Student: The site on this bacterial OmpA family protein centres on its only tryptophan, set in a helix. How does our antibody Fv meet it?

Target: MDGGHLIEGHTDNVGNPVSNQQLSEKRAQSVKDWLVISSNVPEGRFEVKGLGDTKPIADNQTEDGKAKNRRVEIILIPSATQ

Starting Fv: VH: QVQLVQSGPEVKKPGASVKVSCKASGYTFTRFGISWVRQAPGQGLEWLGWINPKNGDTNYAQKFQGRVTMTTDTSTSTASMELRSLRSDDTAVYYCARFSNRGFYSGGSGGSAIFFPWGQGTLVTVSS VL: DIQMTQSPVSLSASVGDRVTITCRASQSIDDDLNWYQQKPGRAPKLLIYYASNSVTGGPSRFSGRGSETEFSLTISSLQPEDFATYYCQQYEEEPYTFGQGTKLEIK

Co-folded model of the target and the binder:
Amino acid sequence: MDGGHLIEGHTDNVGNPVSNQQLSEKRAQSVKDWLVISSNVPEGRFEVKGLGDTKPIADNQTEDGKAKNRRVEIILIPSATQ
Amino acid sequence: QVQLVQSGPEVKKPGASVKVSCKASGYTFTRFGISWVRQAPGQGLEWLGWINPKNGDTNYAQKFQGRVTMTTDTSTSTASMELRSLRSDDTAVYYCARFSNRGFYSGGSGGSAIFFPWGQGTLVTVSS
Amino acid sequence: DIQMTQSPVSLSASVGDRVTITCRASQSIDDDLNWYQQKPGRAPKLLIYYASNSVTGGPSRFSGRGSETEFSLTISSLQPEDFATYYCQQYEEEPYTFGQGTKLEIK
Repeated sequence: MDGGHLIEGHTDNVGNPVSNQQLSEKRAQSVKDWLVISSNVPEGRFEVKGLGDTKPIADNQTEDGKAKNRRVEIILIPSATQ
Repeated sequence: QVQLVQSGPEVKKPGASVKVSCKASGYTFTRFGISWVRQAPGQGLEWLGWINPKNGDTNYAQKFQGRVTMTTDTSTSTASMELRSLRSDDTAVYYCARFSNRGFYSGGSGGSAIFFPWGQGTLVTVSS
Repeated sequence: DIQMTQSPVSLSASVGDRVTITCRASQSIDDDLNWYQQKPGRAPKLLIYYASNSVTGGPSRFSGRGSETEFSLTISSLQPEDFATYYCQQYEEEPYTFGQGTKLEIK
């Protein structure tokens, strides 16, 4: 694959936006660290982004929904020269 | 496949030195650090320090400062740990482990010490 | 140095049981905690990184949780191959330190 990977961190809605942004960034970075050591893919093929609580995928009013929102997503970034 | 293969067991007398080697394969040797961790019989795990193969930098746990030397040979992808002035309580299995530290391959703050993989271990017995 | 204290020191359980072992840090380590499994005569094997993330291809029955000073590893349905000693390890600061281990025996 000539493109890269975007690793996005997410939180539930507990806490303030600044703390959630920082947590989501660290969560995504921890996944990058594992992928880099567990594979032969150079670190430059991974990009990290924290999104805090801004993109929920489930209801933050329930414990089950909060658990689903606390996640990391890995998104393939196509090569710009497609 | 990433592998760390260590040198064979050693038997030493108190006061001697021991050098344990760890040959890496299956990855670019200079991209990751090597830590050394030991385990006395029936005991838990104790970190001795790390070496950065890219530039030779080391950081030793204070307990071992002055008695341990870690080196690498990038031409053979081999890390080595020498422990001097051996005592009977240095009897342990010594492991090398590759680890990720963001400072080795990026200018990022902080590190992450995920040990993966580990070598098979080297028993060093120190007896009078 | 950050001390890591595991409990219990040992336990026995039956195949199919749910078991939980805990790890307490002497000061906050955020989520900078890994879990390892070690079988007799073998090197430790990474199970969980960053408190709760499973390694790729690892068994789904292992899960980690916790933050700050209190962490746990849960095996949801114990299998015969899970007989081992389990170690937590912090990496918030050097020296990196391990818990004293929890020996899990299968009845």

Tutor: Every structure and binding outcome here comes from prediction, with nothing measured. HC and LC mark the binder's heavy and light chains, numbered sequentially rather than by an antibody scheme; unprefixed residues are the target's.

Trp34 is surrounded by HC Ile114, HC Phe116, LC Leu46, LC Tyr49 and LC Val55, and hydrogen-bonds to LC Thr56. HC Arg98 bonds to the backbone of Ile37, while LC Asp30 and LC Asp32 form salt bridges with Lys26. Each step is compared with the reference, the best design so far.

Student: What happens with arginine in place of HC Gly26, phenylalanine in place of HC Ser112, serine in place of LC Asp32 and tyrosine in place of LC Thr56?

Tutor: Predicted affinity falls sharply, and no reliable complex emerges. HC Ser112 hydrogen-bonds to Asp33 in the reference, so that bond, a Lys26 salt bridge and the Trp34 bond are all at risk.

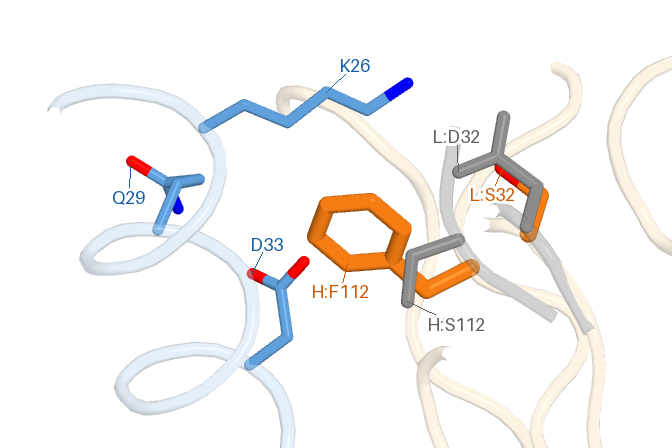
Phenylalanine in place of HC Ser112 and serine in place of LC Asp32, overlaid on the reference near Lys26 and Asp33, with old side chains gray, new ones orange and target residues blue. Here and below, any dashes link polar atoms that lie close in one sampled model; the description keeps to bonds found in a majority of the models.

Student: And leucine in place of HC Ser112, tyrosine in place of HC Phe116, and tryptophan in place of both LC Asp31 and LC Val55?

Tutor: Predicted affinity falls steeply, leaving the binding mode uncertain. LC Val55 lies against Trp34, where a bulky indole might not fit, though the other mutations could contribute.

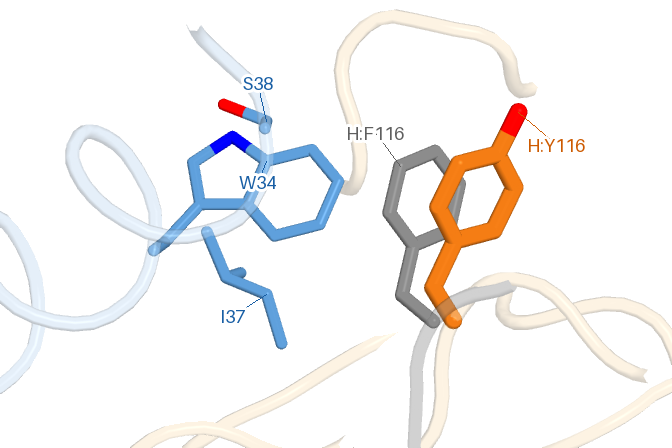
Tyrosine in place of HC Phe116, overlaid on the reference near Trp34, Ile37 and Ser38.

Student: What about arginine in place of HC Gly26, leucine in place of HC Arg102, threonine in place of HC Ser112 and phenylalanine in place of LC Val55?

Tutor: Again predicted affinity falls far, with no trustworthy structure. Contacts with Gln29, Asp33 and Trp34 are altered together, so crowding beside Trp34 is only one possibility.

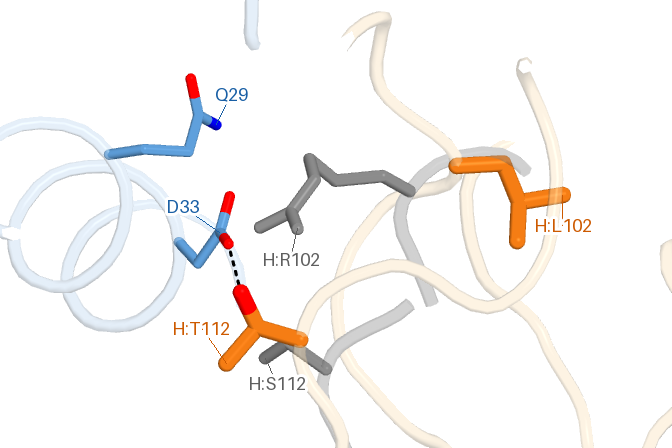
Threonine in place of HC Ser112 and leucine in place of HC Arg102, near Gln29 and Asp33.

Student: Suppose we have histidine in place of both HC Arg98 and HC Ser100, tyrosine in place of HC Phe116 and valine in place of LC Thr56?

Tutor: Predicted affinity falls heavily, and the Fv cannot be placed with confidence. Valine lacks the hydroxyl that bonds to Trp34, and histidine may not match arginine's reach to the Ile37 backbone.

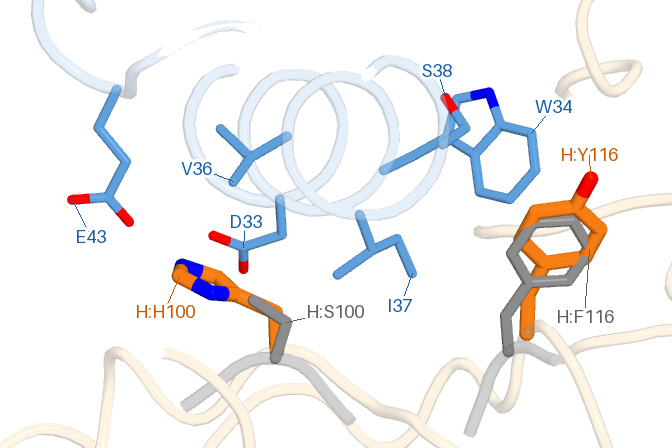
Tyrosine in place of HC Phe116 and histidine in place of HC Ser100, near Asp33, Trp34 and Ile37.

Student: How about isoleucine in place of HC Asn52, proline in place of HC Ser100, tyrosine in place of HC Phe116 and leucine in place of LC Glu94?

Tutor: Predicted affinity holds about level, so the reference stays. Proline rests against Asp33 and Ile37, which serine only grazes, and tyrosine adds Ile37 contact, without evident net benefit. The other two positions make no lasting contact.

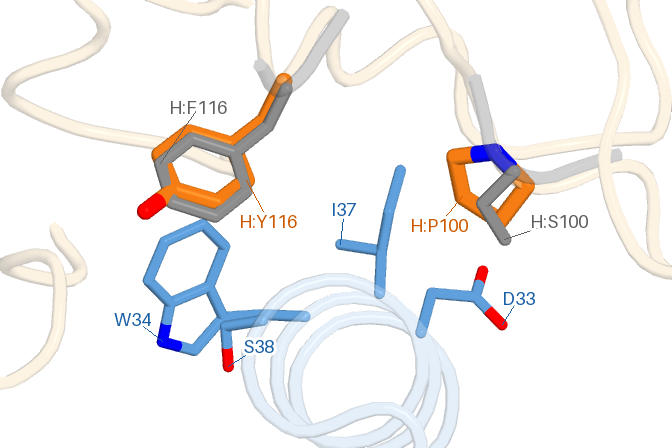
Tyrosine in place of HC Phe116 and proline in place of HC Ser100, near Asp33, Trp34 and Ile37.

Student: What of leucine in place of HC Phe32, tyrosine in place of both HC Ser100 and HC Phe116, and isoleucine in place of LC Val55?

Tutor: Predicted affinity rises, and all four mutations enter the reference. HC Tyr100 spans Asp33, Val36 and Ile37 and hydrogen-bonds to Glu43. HC Tyr116 adds Ile37, and LC Ile55 stays against Trp34. The wider coverage may outweigh HC Leu32 losing Val36 and LC Asp32 losing its salt bridge, but no single mutation can be credited.

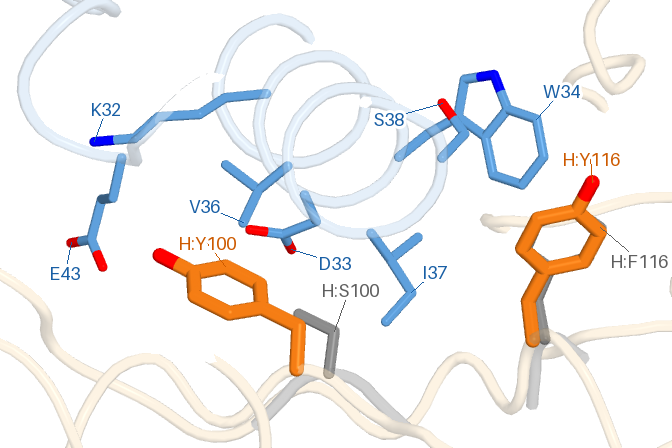
Tyrosine in place of both HC Ser100 and HC Phe116, near Asp33, Trp34, Ile37 and Glu43.

Student: And serine in place of HC Gly108, with leucine in place of LC Tyr49?

Tutor: That brings a large fall in predicted affinity. Leucine keeps Trp34 but loses Ser30, and serine gives up a faint Glu43 contact. The bond from LC Thr56 to Trp34 also disappears, suggesting a disturbed pocket.

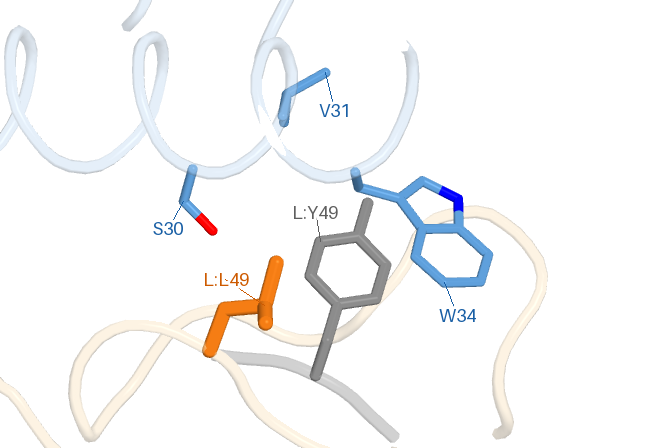
Leucine in place of LC Tyr49, near Ser30, Val31 and Trp34.

Student: What follows from tyrosine in place of both HC Gly26 and LC Asp32, aspartate in place of HC Arg31 and phenylalanine in place of LC Tyr50?

Tutor: Predicted affinity rises, making this the reference. LC Phe50 adds Arg27 to its Lys26 and Ser30 contacts, and LC Tyr32 brushes Lys26; rings may suit the long carbon stems of these basic residues. HC Tyr26 only skims Asn40, HC Asp31 makes no stable contact, and some packing around Asp33, Trp34 and Ile37 is lost, so the explanation is partial.

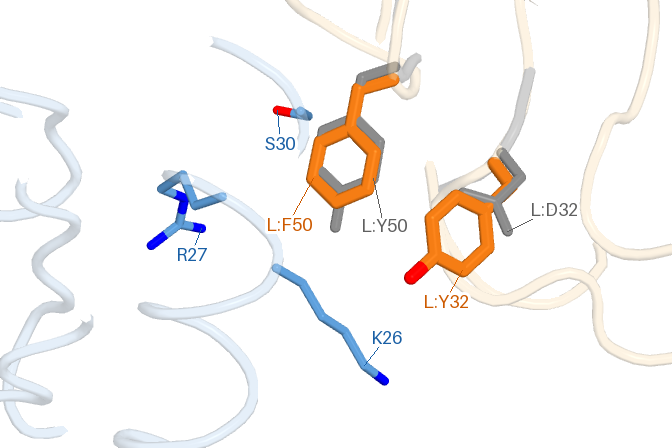
Phenylalanine in place of LC Tyr50 and tyrosine in place of LC Asp32, near Lys26, Arg27 and Ser30.

Student: And leucine in place of HC Phe104, with tyrosine in place of LC Asp31?

Tutor: The pair raises predicted affinity, and both carry forward. LC Tyr31 settles against Leu23, a hydrophobic side chain that aspartate hardly reaches. That plausibly helps, even as HC Ser112 loses its Asp33 bond. HC Leu104 stays off the target but could act indirectly.

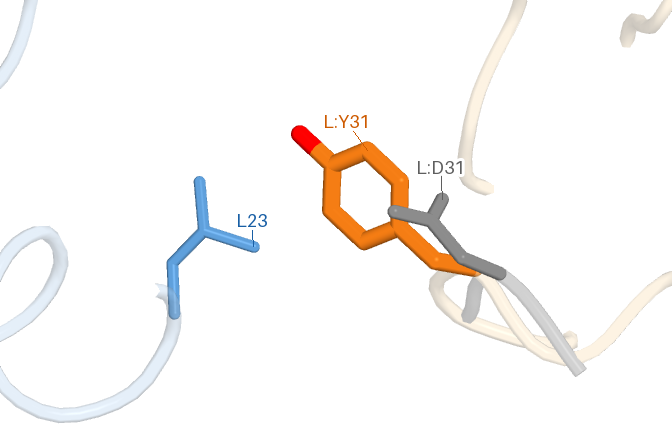
Tyrosine in place of LC Asp31, beside Leu23.

Student: What about tryptophan in place of both HC Tyr100 and LC Tyr49, and leucine in place of both HC Tyr105 and HC Gly111?

Tutor: Predicted affinity falls sharply, although the tryptophans add contacts with Ile37 and Val31. HC Trp100 trades the Glu43 hydrogen bond for one to Asp33, LC Asn53 loses its bond to Ser30, and both leucines lose marginal contacts. Larger rings may unsettle their neighbours.

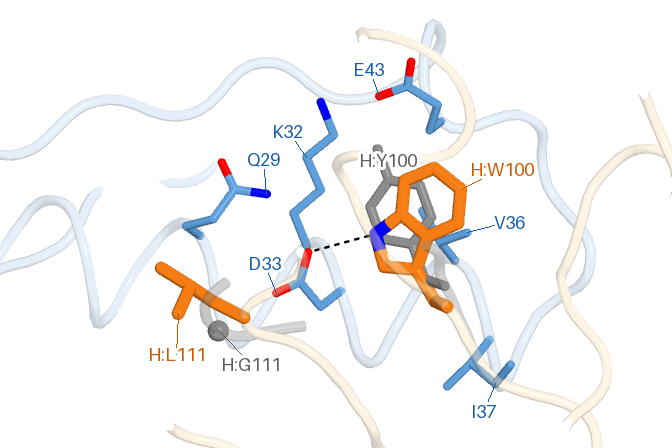
Tryptophan in place of HC Tyr100 and leucine in place of HC Gly111, near Asp33, Ile37 and Glu43.

Student: How does a step fare with alanine in place of HC Ser112, lysine in place of HC Ile114, tyrosine in place of LC Phe50 and aspartate in place of LC Glu94?

Tutor: Predicted affinity falls a long way, with no dependable pose. HC Ile114 touches Ile37 in the reference, and putting a charge in that nonpolar spot may be costly.

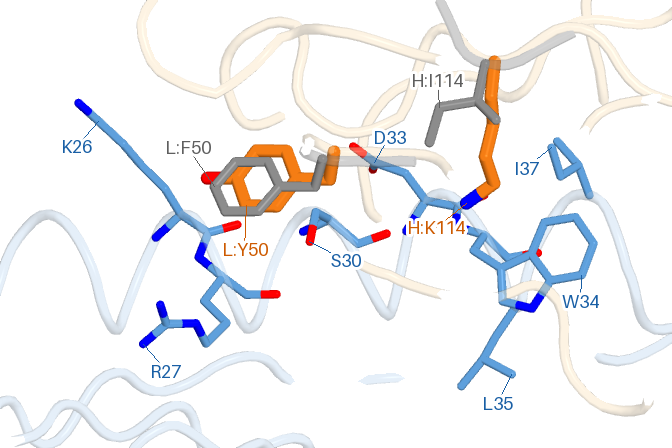
Tyrosine in place of LC Phe50 and lysine in place of HC Ile114, overlaid on the reference near Lys26, Trp34 and Ile37.

Student: And aspartate in place of both HC Tyr27 and HC Tyr100, asparagine in place of LC Asp30 and arginine in place of LC Tyr49?

Tutor: The fall in predicted affinity is large, and the new contacts are uncertain. HC Asp100 would face the acidic Asp33 and Glu43, asparagine cannot keep the Lys26 salt bridge, and arginine would bring charge beside Trp34.

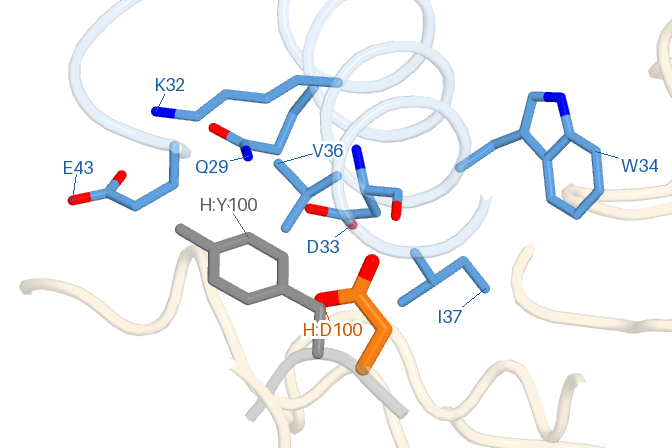
Aspartate in place of HC Tyr100, overlaid on the reference near Asp33, Val36 and Glu43.

Student: What comes of leucine in place of HC Tyr105, arginine in place of both HC Tyr116 and LC Tyr32, and phenylalanine in place of LC Tyr49?

Tutor: Predicted affinity falls steeply, though most contacts survive. HC Arg116 still meets Trp34, Ile37 and Ser38, but carries charge onto a largely hydrophobic patch, and LC Arg32 sits near the positive Lys26. Both mismatches are plausible causes.

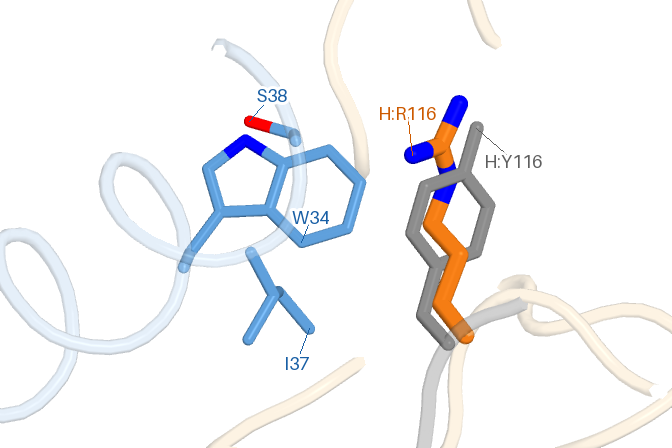
Arginine in place of HC Tyr116, near Trp34, Ile37 and Ser38.

Student: Suppose we take phenylalanine in place of HC Arg98, lysine in place of LC Phe50, methionine in place of LC Ile55 and leucine in place of LC Thr56?

Tutor: Predicted affinity falls greatly, and no convincing complex forms. The side chains bonding to Ile37 and Trp34 are gone, and lysine would probably be repelled by Lys26 and Arg27.

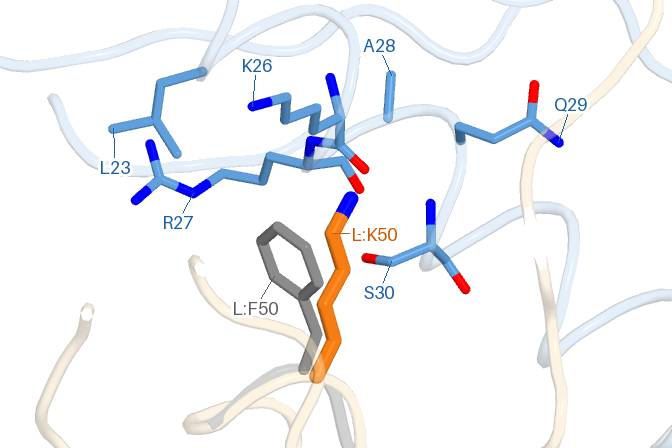
Lysine in place of LC Phe50, overlaid on the reference near Lys26, Arg27 and Ser30.

Student: And serine in place of HC Tyr100, proline in place of HC Tyr105, phenylalanine in place of HC Tyr116 and glutamate in place of LC Asp30?

Tutor: Predicted affinity is essentially unchanged, and the reference stands. Glutamate preserves the Lys26 salt bridge, and phenylalanine keeps tyrosine's partners. Serine loses Val36 and Glu43, and proline a slight Glu43 contact. The contacts do not explain this tolerance, which cautions against calling HC Tyr100 essential.

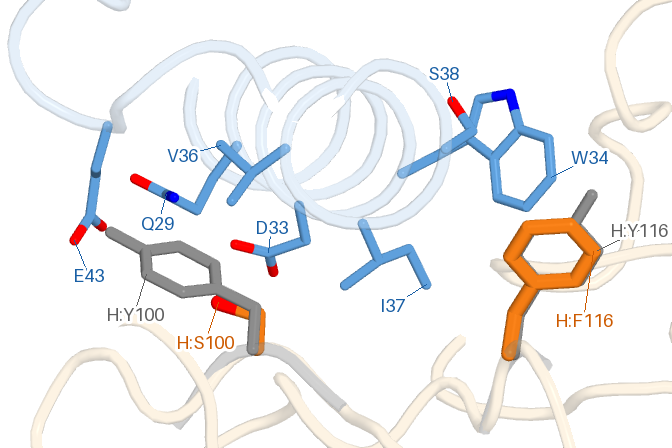
Serine in place of HC Tyr100 and phenylalanine in place of HC Tyr116, near Asp33, Trp34, Ile37 and Glu43.

Student: Which design is best overall?

Tutor: The one combining steps six, eight and nine, with predicted affinity far above the start: VH: QVQLVQSGPEVKKPGASVKVSCKASYYTFTDLGISWVRQAPGQGLEWLGWINPKNGDTNYAQKFQGRVTMTTDTSTSTASMELRSLRSDDTAVYYCARFYNRGLYSGGSGGSAIFYPWGQGTLVTVSS VL: DIQMTQSPVSLSASVGDRVTITCRASQSIDYYLNWYQQKPGRAPKLLIYFASNSITGGPSRFSGRGSETEFSLTISSLQPEDFATYYCQQYEEEPYTFGQGTKLEIK

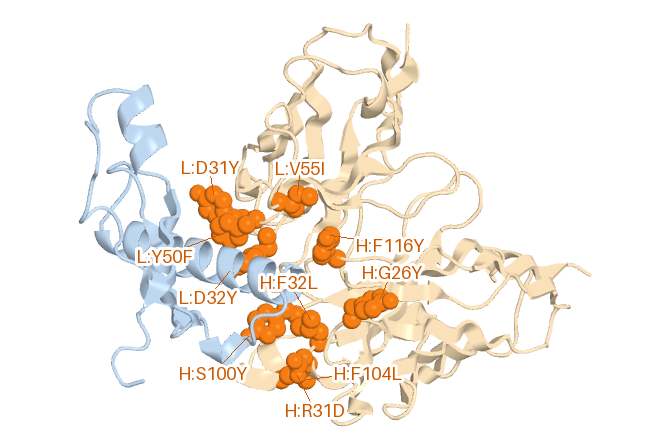
The final complex, with the target pale blue, the binder pale orange and side chains that differ from the start as orange spheres.

Student: So what does this target want?

Tutor: The predictions favor an uncharged pocket around Trp34: aliphatic LC Leu46 and LC Ile55, aromatic LC Tyr49, and tyrosine or phenylalanine at HC position 116. They favor keeping the hydrogen bonds from LC Thr56 to Trp34 and HC Arg98 to Ile37, an acid at LC position 30 for Lys26, and rings at LC positions 31 and 50 for Leu23, Lys26 and Arg27. HC position 100 accepts tyrosine or smaller uncharged residues.

They disfavor charge against Trp34 and Ile37, like charges near Lys26 or Asp33, large rings at LC position 55, and replacing LC Tyr49. Since the mutations always come in groups, each preference remains an inference.